Student: The target is a putative acetyltransferase from Pseudoalteromonas.

Target sequence: MKININAIQGEDADAIERLMREVSEADVLPNFSQLGKDTYLNEIIPEVTQVMCNANFVGAKALINGELIGFALLRDGNYLTHLFVAKSAQGKGVGRQLLDTVLASTSAAQISLCSSLNAASFYLALGFQATGQEAQKNGIRFVPMKLDRT

Starting minibinder: ESELERAMRRYLERAREHGFLSEEERRELRRTFEDFLAGRISHREAKRRIREIIRRAIKRRPEMMRVQSEIFFESGLDRFFPFGYDYFNAYQ

The predicted pose of the binder on its target:
């Protein structure tokens, strides 16, 4: 099956939030305090539907047979706010393709992100480097990272 | 009239002009702005209400997503109710 990468559309809102919730419950939330879980579930996940609509974001979605299997959102051409791939599609290069797609929209020399703990190794393999120690905000744990591009 | 009040008014006017928000949704949003300005709800609660109103409008008319994002930025409302800042992503 071929992976199709397209621009995010308004119809995608429910599927995007659902995908983010499913992946986060499996891979992100187990490392959080109860405060962090509550903040993430009640504020961060639902906010994705507004973020995807905002003009300063560039978004891409990945489909297999018309089914949403991943998405990415880039803010201000220099900050990766979201990158999620369905559990069934992980390990198949989908995350790399989504990242490459949104990064093609910008000439910024540096791309920043705050990685979940489980994803830091993925970003390291793609050339990102940690810019600080593991940190915490409102019970949410993350690693700040940056990619320098030529 | 503050810069925030101008941004709120401009957004509502443009949403009406494009037909993006229903009359009910415009009333809900106006009440949200009034409650926030009066200190009856927090900034966090105001953001939550704004997000839910816009989500309903986009769900009803998904083709309006670009128009909504343009008027949100053009109005200046994004400066007062930013979404997607100070958050992190999760890979996969």
């Amino acid at each position: 099956m071929k992976i199709n990468i397209n621009a995010i559309q308004g119809e995608d809102a429910d599927a995007i939030e659902r995908l983010m919730r499913e992946v986060s419950e499996a891979d992100v939330l187990p490392n959080f305090s109860q405060l962090g879980k509550d903040t993430y579930l009640n504020e961060i996940i639902p906010e994705v539907t507004q973020v995807m609509c905002n003009a300063n974001f560039v978004g891409a979605k990945a489909l297999i047979n018309g089914e949403l299997i991943g998405f990415a959102l880039l803010r201000d051409g220099n900050y990766l706010t979201h990158l999620f791939v369905a559990k069934s599609a992980q390990g198949k290069g989908v995350g790399r393709q989504l990242l490459d797609t949104v990064l093609a929209s910008t000439s910024a020399a540096q791309i920043s992100l705050c990685s979940s703990l489980n994803a830091a190794s993925f970003y390291l393999a793609l050339g990102f480097q940690a810019t600080g120690q593991e940190a915490q905000k409102n019970g949410i744990r993350f690693v700040p990272m940056k990619l320098d591009r030529t | 009239e503050s810069e925030l009040e101008r941004a709120m008014r401009r957004y509502l006017e443009r949403a009406r002009e494009h037909g993006f928000l229903s009359e009910e949704e415009r009333r809900e949003l106006r009440r949200t702005f009034e409650d926030f300005l009066a200190g009856r709800i927090s900034h966090r609660e105001a953001k939550r209400r704004i997000r839910e109103i816009i989500r309903r409008a986009i769900k009803r008319r998904p083709e309006m997503m670009r128009v909504q994002s343009e008027i949100f930025f053009e109005s200046g409302l994004d400066r007062f109710f930013p979404f997607g800042y100070d958050y992190f992503n999760a890979y996969q």

Tutor: All structures and outcomes here are computed predictions, with no experimental check.

Student: What do the binder mutations Arg51→Gly and Ala90→Gln do?

Tutor: Predicted affinity is essentially unchanged, so the starting design remains the parent sequence. In helix 3, glycine gives up arginine's contact with target Pro46 and most of that with Gln50. In the tail, Gln90 reaches target Val28, Tyr40, Phe84 and Ser116. Loss and gain may cancel.

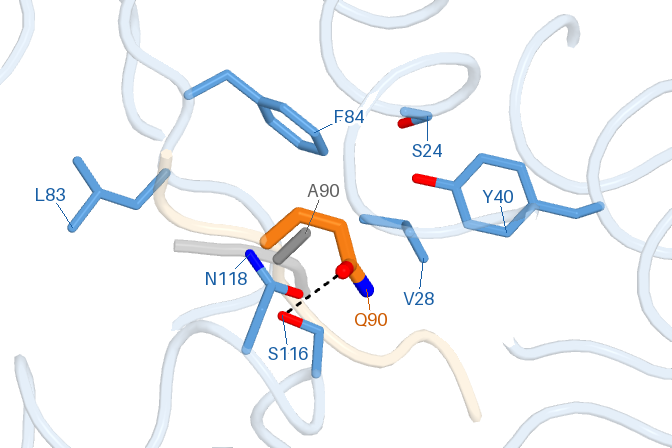
Ala90→Gln near target Val28, Tyr40 and Phe84, with the old side chain gray, the new one orange and target residues blue. Here and below, any dashes link polar atoms that lie close in one sampled model; the text follows the consensus of the predictions, so the two can differ.

Student: And Phe83→Arg with Tyr87→Phe?

Tutor: The variant is far less likely to bind, by the model, and cannot be placed reliably. In the parent sequence, loop residue Phe83 lies against target Glu47 and Gln50, while Tyr87 touches target Ile44. Either mutation could be responsible.

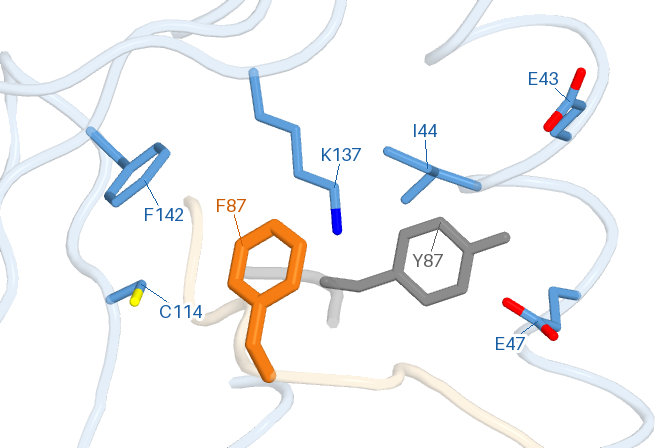
Tyr87→Phe, overlaid on the earlier pose, near target Ile44 and Phe142.

Student: What about Ser69→Val and Ala90→Lys?

Tutor: Predicted affinity falls sharply, leaving no dependable pose. Ser69, in helix 4, hydrogen-bonds to the backbone of target Cys53, which valine's side chain cannot do. The long, charged lysine may also fit poorly.

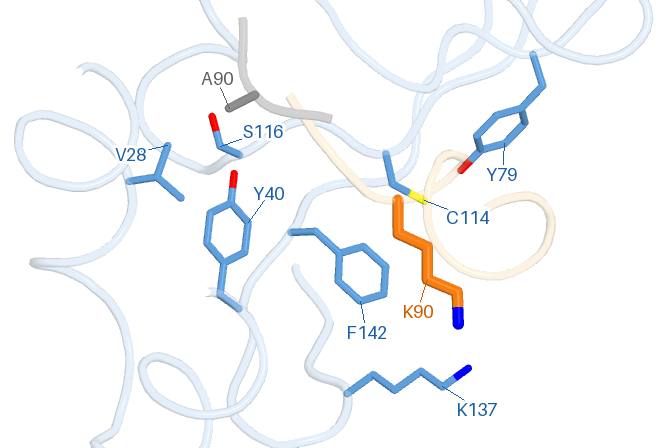
Ala90→Lys, overlaid on the earlier pose, near target Tyr79, Cys114 and Ser116.

Student: How do Ile54→Arg, Lys59→His and Tyr91→Leu fare?

Tutor: They outperform in silico, and this becomes the parent sequence. Arg54 keeps isoleucine's contact with target Gln50 and adds a hydrogen bond. His59 trades a salt bridge to target Asp14 for a hydrogen bond. Where tyrosine only grazed the surface, Leu91 nestles against target Leu83, Ala119, Phe122 and Tyr123, a largely hydrophobic patch. The credit cannot be divided.

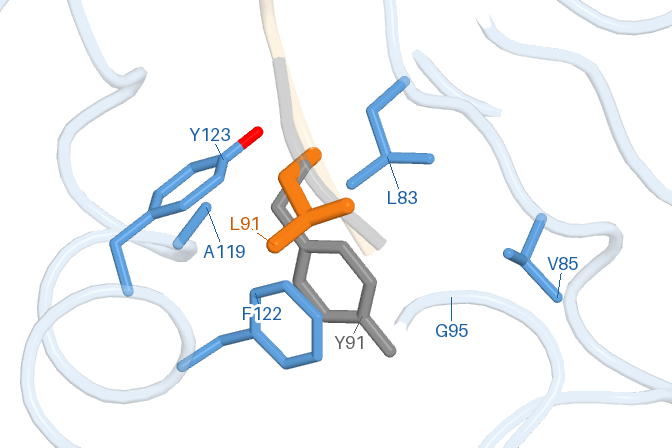
Tyr91→Leu beside target Leu83, Ala119, Phe122 and Tyr123.

Student: What happens with Pro62→Tyr and Phe83→Leu?

Tutor: Predicted affinity drops steeply, and the binder's position becomes uncertain. Pro62 rests on target Gly10 and Glu11 and probably stiffens the turn between helices. Leucine also removes the flat ring lying against target Glu47 and Gln50.

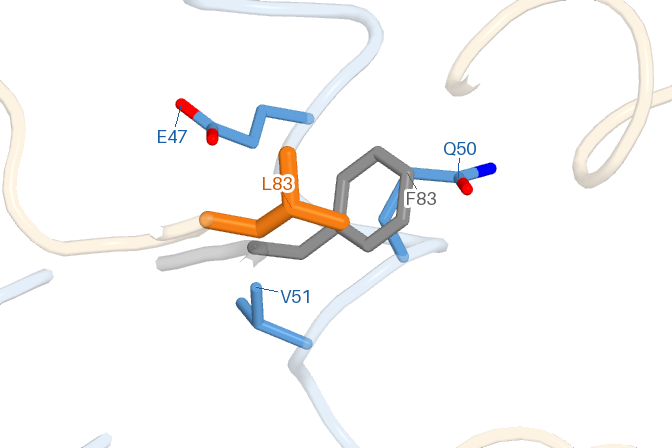
Phe83→Leu near target Glu47, Gln50 and Val51.

Student: And Gly84→Ser with Leu91→Arg?

Tutor: This pair underperforms badly in silico, with no trustworthy complex. Gly84's backbone hydrogen-bonds to target Glu47 and Arg75, perhaps in a geometry that needs glycine. Arginine, meanwhile, puts a charge where leucine met hydrophobic residues.

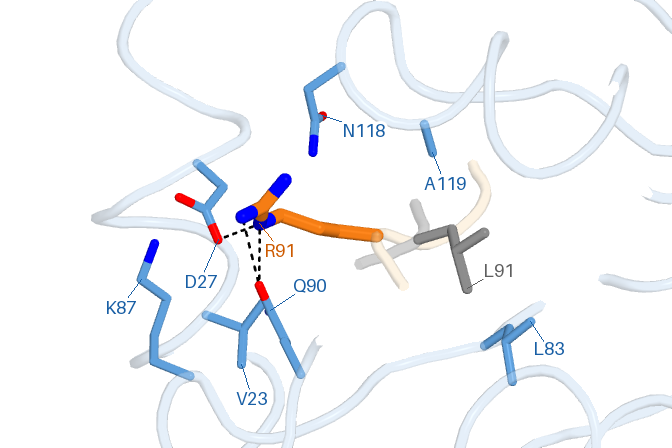
Leu91→Arg near target Leu83, Asn118 and Ala119.

Student: What comes of Arg51→Val and Asp86→Asn?

Tutor: The design is much more likely to bind, by the model, and becomes the parent sequence. Compact Val51 still covers target Pro46 and Gln50. Asp86 sat near the similarly negative target Glu47, so neutral asparagine plausibly relieves repulsion, despite making no stable contact here. Neither mutation is tested alone. The tail also shifts, moving Leu91 to target Cys114, Ile140 and Phe142.

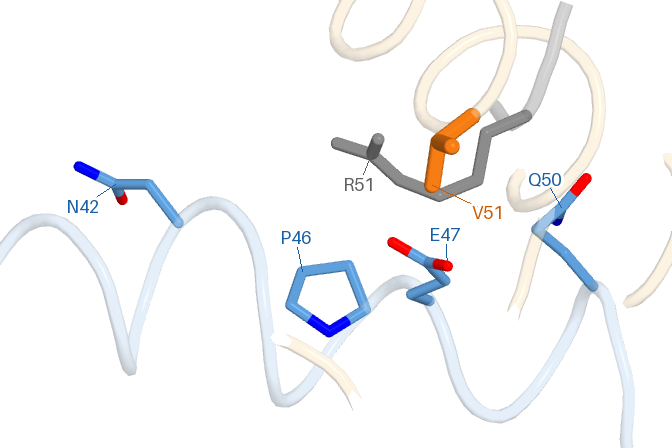
Arg51→Val beside target Pro46, Glu47 and Gln50.

Student: What do Met65→Ser and Phe73→Tyr do in helix 4?

Tutor: Predicted affinity decreases. Methionine spanned target Gly10, Met52 and Cys53, whereas short serine reaches only Cys53. Tyr73 loses phenylalanine's contact with target Asn54. The thinner packing probably explains it.

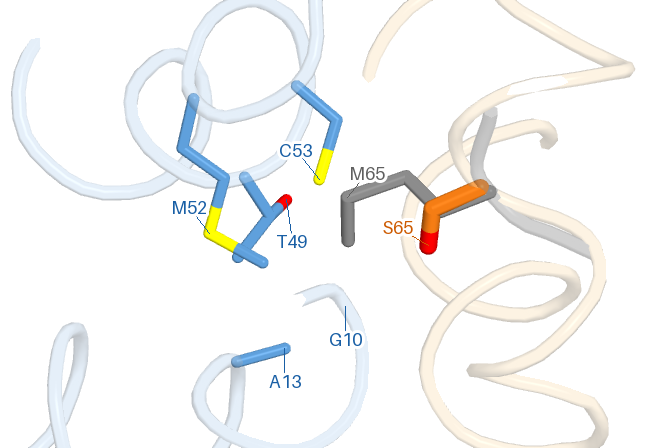
Met65→Ser near target Gly10, Met52 and Cys53.

Student: And Val51→Phe with Tyr85→Thr?

Tutor: Binding becomes far less likely, by the model, which finds no convincing placement. A rigid ring may crowd target Pro46 and Gln50. Threonine is probably too short to replace loop residue Tyr85, which touches target Arg75 and hydrogen-bonds to Asn56.

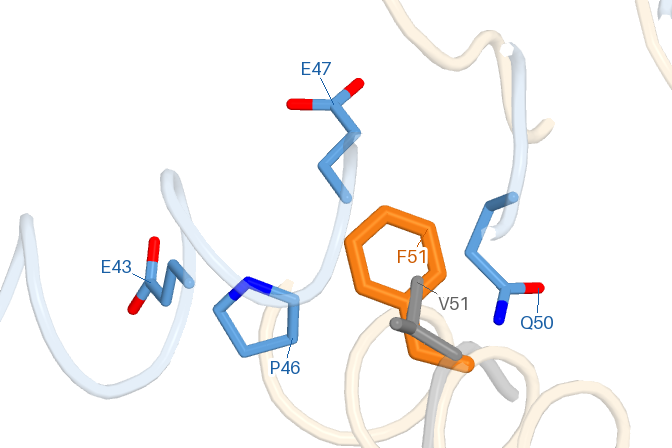
Val51→Phe near target Pro46, Glu47 and Gln50.

Student: How about Arg54→Phe and Ala90→Ser?

Tutor: They underperform in silico. Phe54 touches target Gln50 but cannot hydrogen-bond to it. Ser90 gains a hydrogen bond to target Ser116, but loses alanine's backbone pairing with target Cys114, apparently a poor exchange.

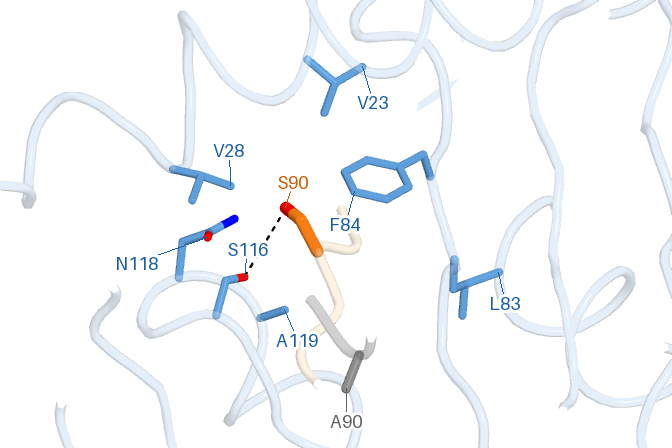
Ala90→Ser near target Phe84 and Ser116, with the old binder overlaid on the new pose.

Student: And Arg54→Tyr with Ala90→Ile?

Tutor: Predicted affinity decreases greatly. Tyrosine also touches target Gln50 without the hydrogen bond. Branched Ile90 loses the pairing with target Cys114 and merely skims the surface, suggesting that extra hydrophobic bulk is no substitute for fit.

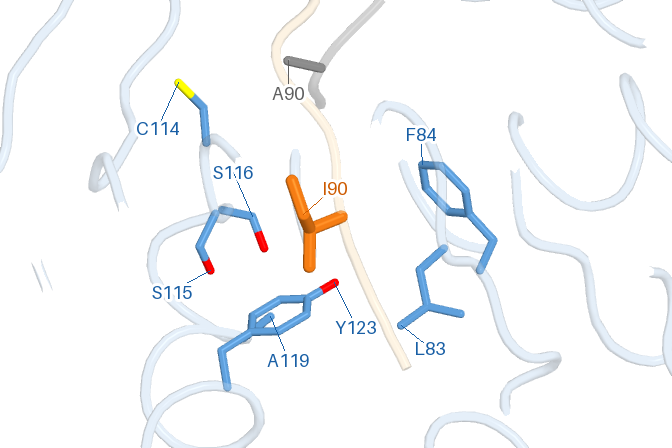
Ala90→Ile near target Cys114, Ser116 and Tyr123, with the old binder overlaid on the new pose.

Student: What about Arg44→Lys, Tyr85→Ala and Tyr87→Asp?

Tutor: The result is far less likely to bind, by the model. In helix 3, Lys44 preserves the salt bridge to target Glu43, so suspicion falls on the lost rings. Ala85 abandons target Arg75 and Asn56. Asp87 leaves target Phe142 for Thr81 and brings negative charge toward an already acidic region.

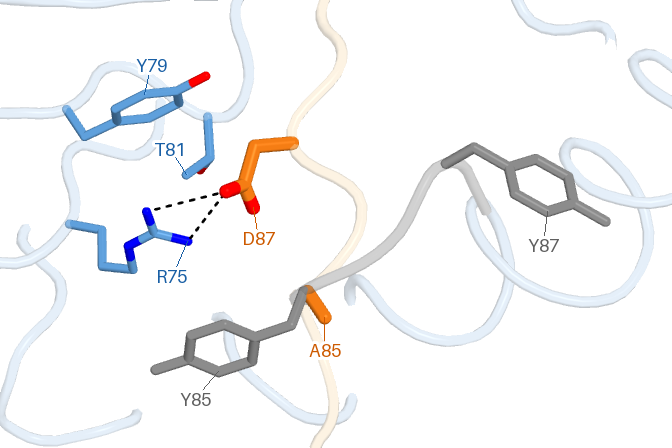
Tyr87→Asp and Tyr85→Ala near target Arg75, Tyr79 and Thr81, with the old binder overlaid on the new pose.

Student: What do Asn89→Gln, Leu91→Ala and Gln92→Glu do?

Tutor: They roughly tie in silico, and the parent sequence stays. Ala91 loses leucine's hydrophobic contacts. However, Gln89 swaps a hydrogen bond to target Glu47 for bonds to target Leu83 and Ser116, and Glu92 moves from around target His82 to Val85 and Gln90. The tail seems able to compensate by rearranging.

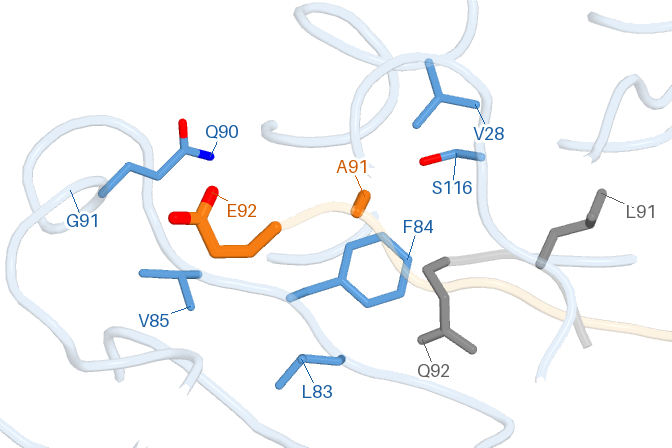
Gln92→Glu and Leu91→Ala near target Leu83, Val85 and Gln90, with the old binder overlaid on the new pose.

Student: And Arg54→Met with Leu91→Asn?

Tutor: There is a large decrease in predicted affinity. Methionine touches target Gln50 but again lacks the hydrogen bond. Polar Asn91 leaves target Cys114, Ile140 and Phe142 and makes only glancing contacts. Since alanine was tolerated in the previous round, lost bulk at 91 is probably not the whole explanation.

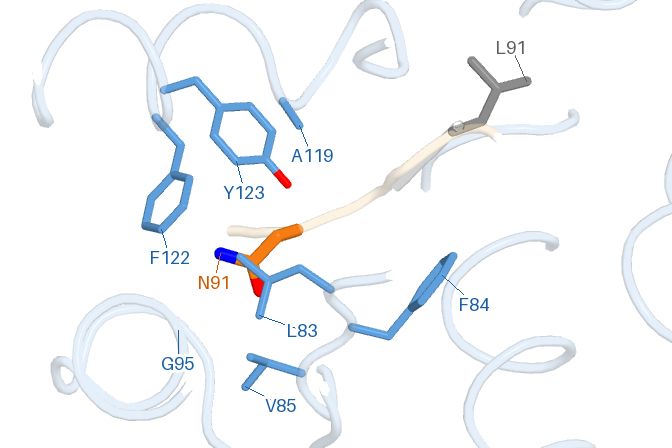
Leu91→Asn near target Leu83, Ala119 and Tyr123, with the old binder overlaid on the new pose.

Student: How do His59→Phe and Glu63→Asp fare?

Tutor: Predicted affinity increases, making this the parent sequence. Phe59 gives up a hydrogen bond to target Glu17, but keeps contact with target Ala13 and Asp14 and adds Thr49. Loop residue 63 hardly meets target Glu11 in either form, so the ring's broader packing is the likelier cause, though it is not isolated.

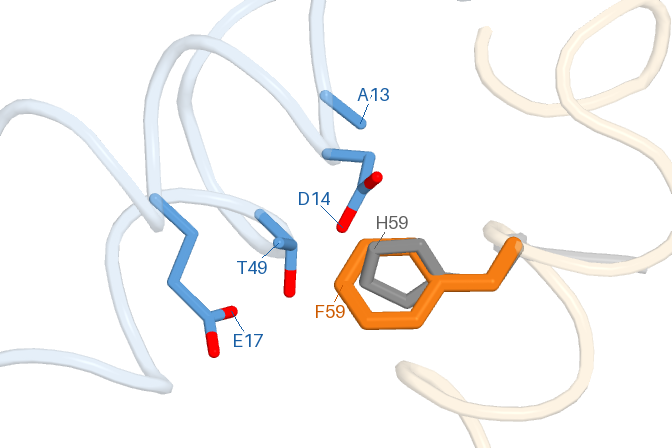
His59→Phe beside target Ala13, Asp14, Glu17 and Thr49.

Student: What about Phe83→Tyr and Ala90→Arg?

Tutor: The variant is less likely to bind, by the model. Tyr83 keeps the same contacts with target Glu47 and Gln50. Arg90 exchanges alanine's backbone pairing with target Cys114 and Ser116 for pairing with Thr81, and loses target Leu113 and Tyr123. Binder Lys47 also loses its salt bridge to target Glu47. The displaced tail may be the main cost.

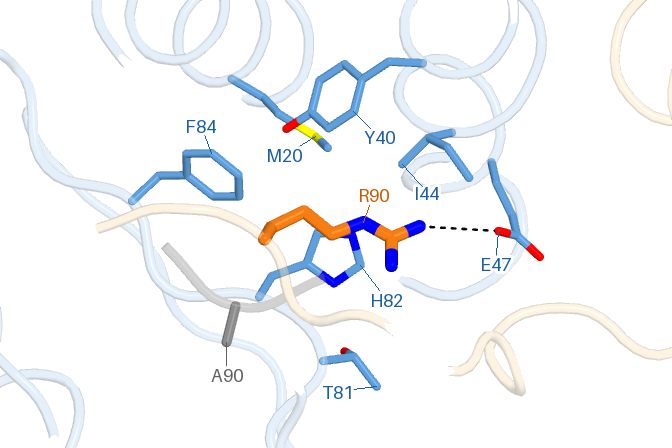
Ala90→Arg near target Thr81, His82 and Phe84.

Student: And Tyr85→His with Phe88→Tyr?

Tutor: Predicted affinity holds about level, so the parent sequence stays. His85 only brushes target Arg75. Phe88 sat among target Val28, Tyr40, Ile140 and Phe142, whereas Tyr88 keeps Ile140 and shifts to Ile44. These reduced contacts do not explain the tie.

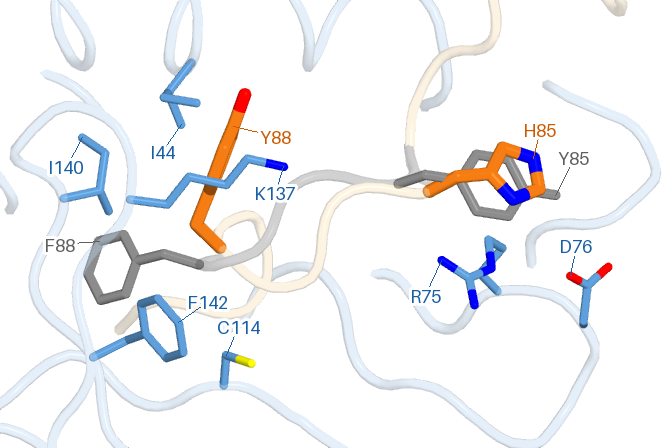
Phe88→Tyr and Tyr85→His near target Ile44, Arg75 and Ile140.

Student: Which design is best overall?

Tutor: The one carrying Arg51→Val, Ile54→Arg, Lys59→Phe, Glu63→Asp, Asp86→Asn and Tyr91→Leu. It far outperforms the start in silico, with a confidently modelled interface.

Final sequence: ESELERAMRRYLERAREHGFLSEEERRELRRTFEDFLAGRISHREAKRRIVEIRRRAIFRRPDMMRVQSEIFFESGLDRFFPFGYNYFNALQ

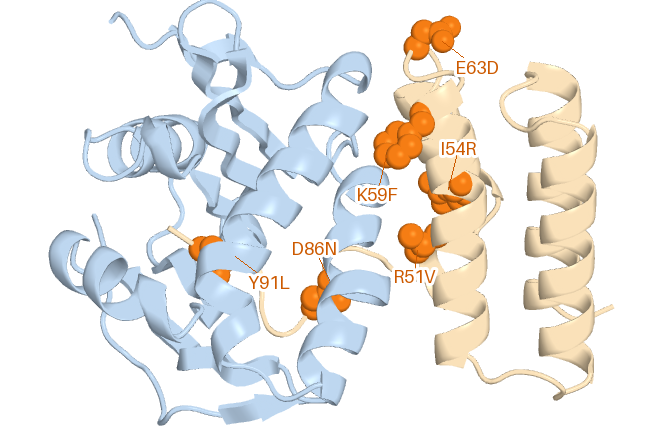
The whole final complex, with the target pale blue, the binder pale orange and side chains that differ from the start as orange spheres.

Student: So what does this target want from a binder?

Tutor: On helix 3, the predictions favor positive residues at 44 and 47 facing target Glu43 and Glu47, compact valine at 51, arginine at 54 hydrogen-bonding to target Gln50, and phenylalanine at 59 over target Ala13 and Thr49. They favor keeping Pro62, Met65 and Ser69 along the surface from target Gly10 to Asn54.

In the tail, they favor Phe83, Gly84, rings at 85, 87 and 88, a neutral residue at 86, alanine at 90 for backbone pairing, and leucine at 91, although alanine there can be tolerated. Tail contacts shift between designs, so their details are less certain.

They argue against negative charge near target Glu47, losing the hydrogen bond at 54, shortening 65, removing the loop's rings, and lysine, arginine or isoleucine at 90. Every mutation comes paired with others, so each of these preferences is an inference.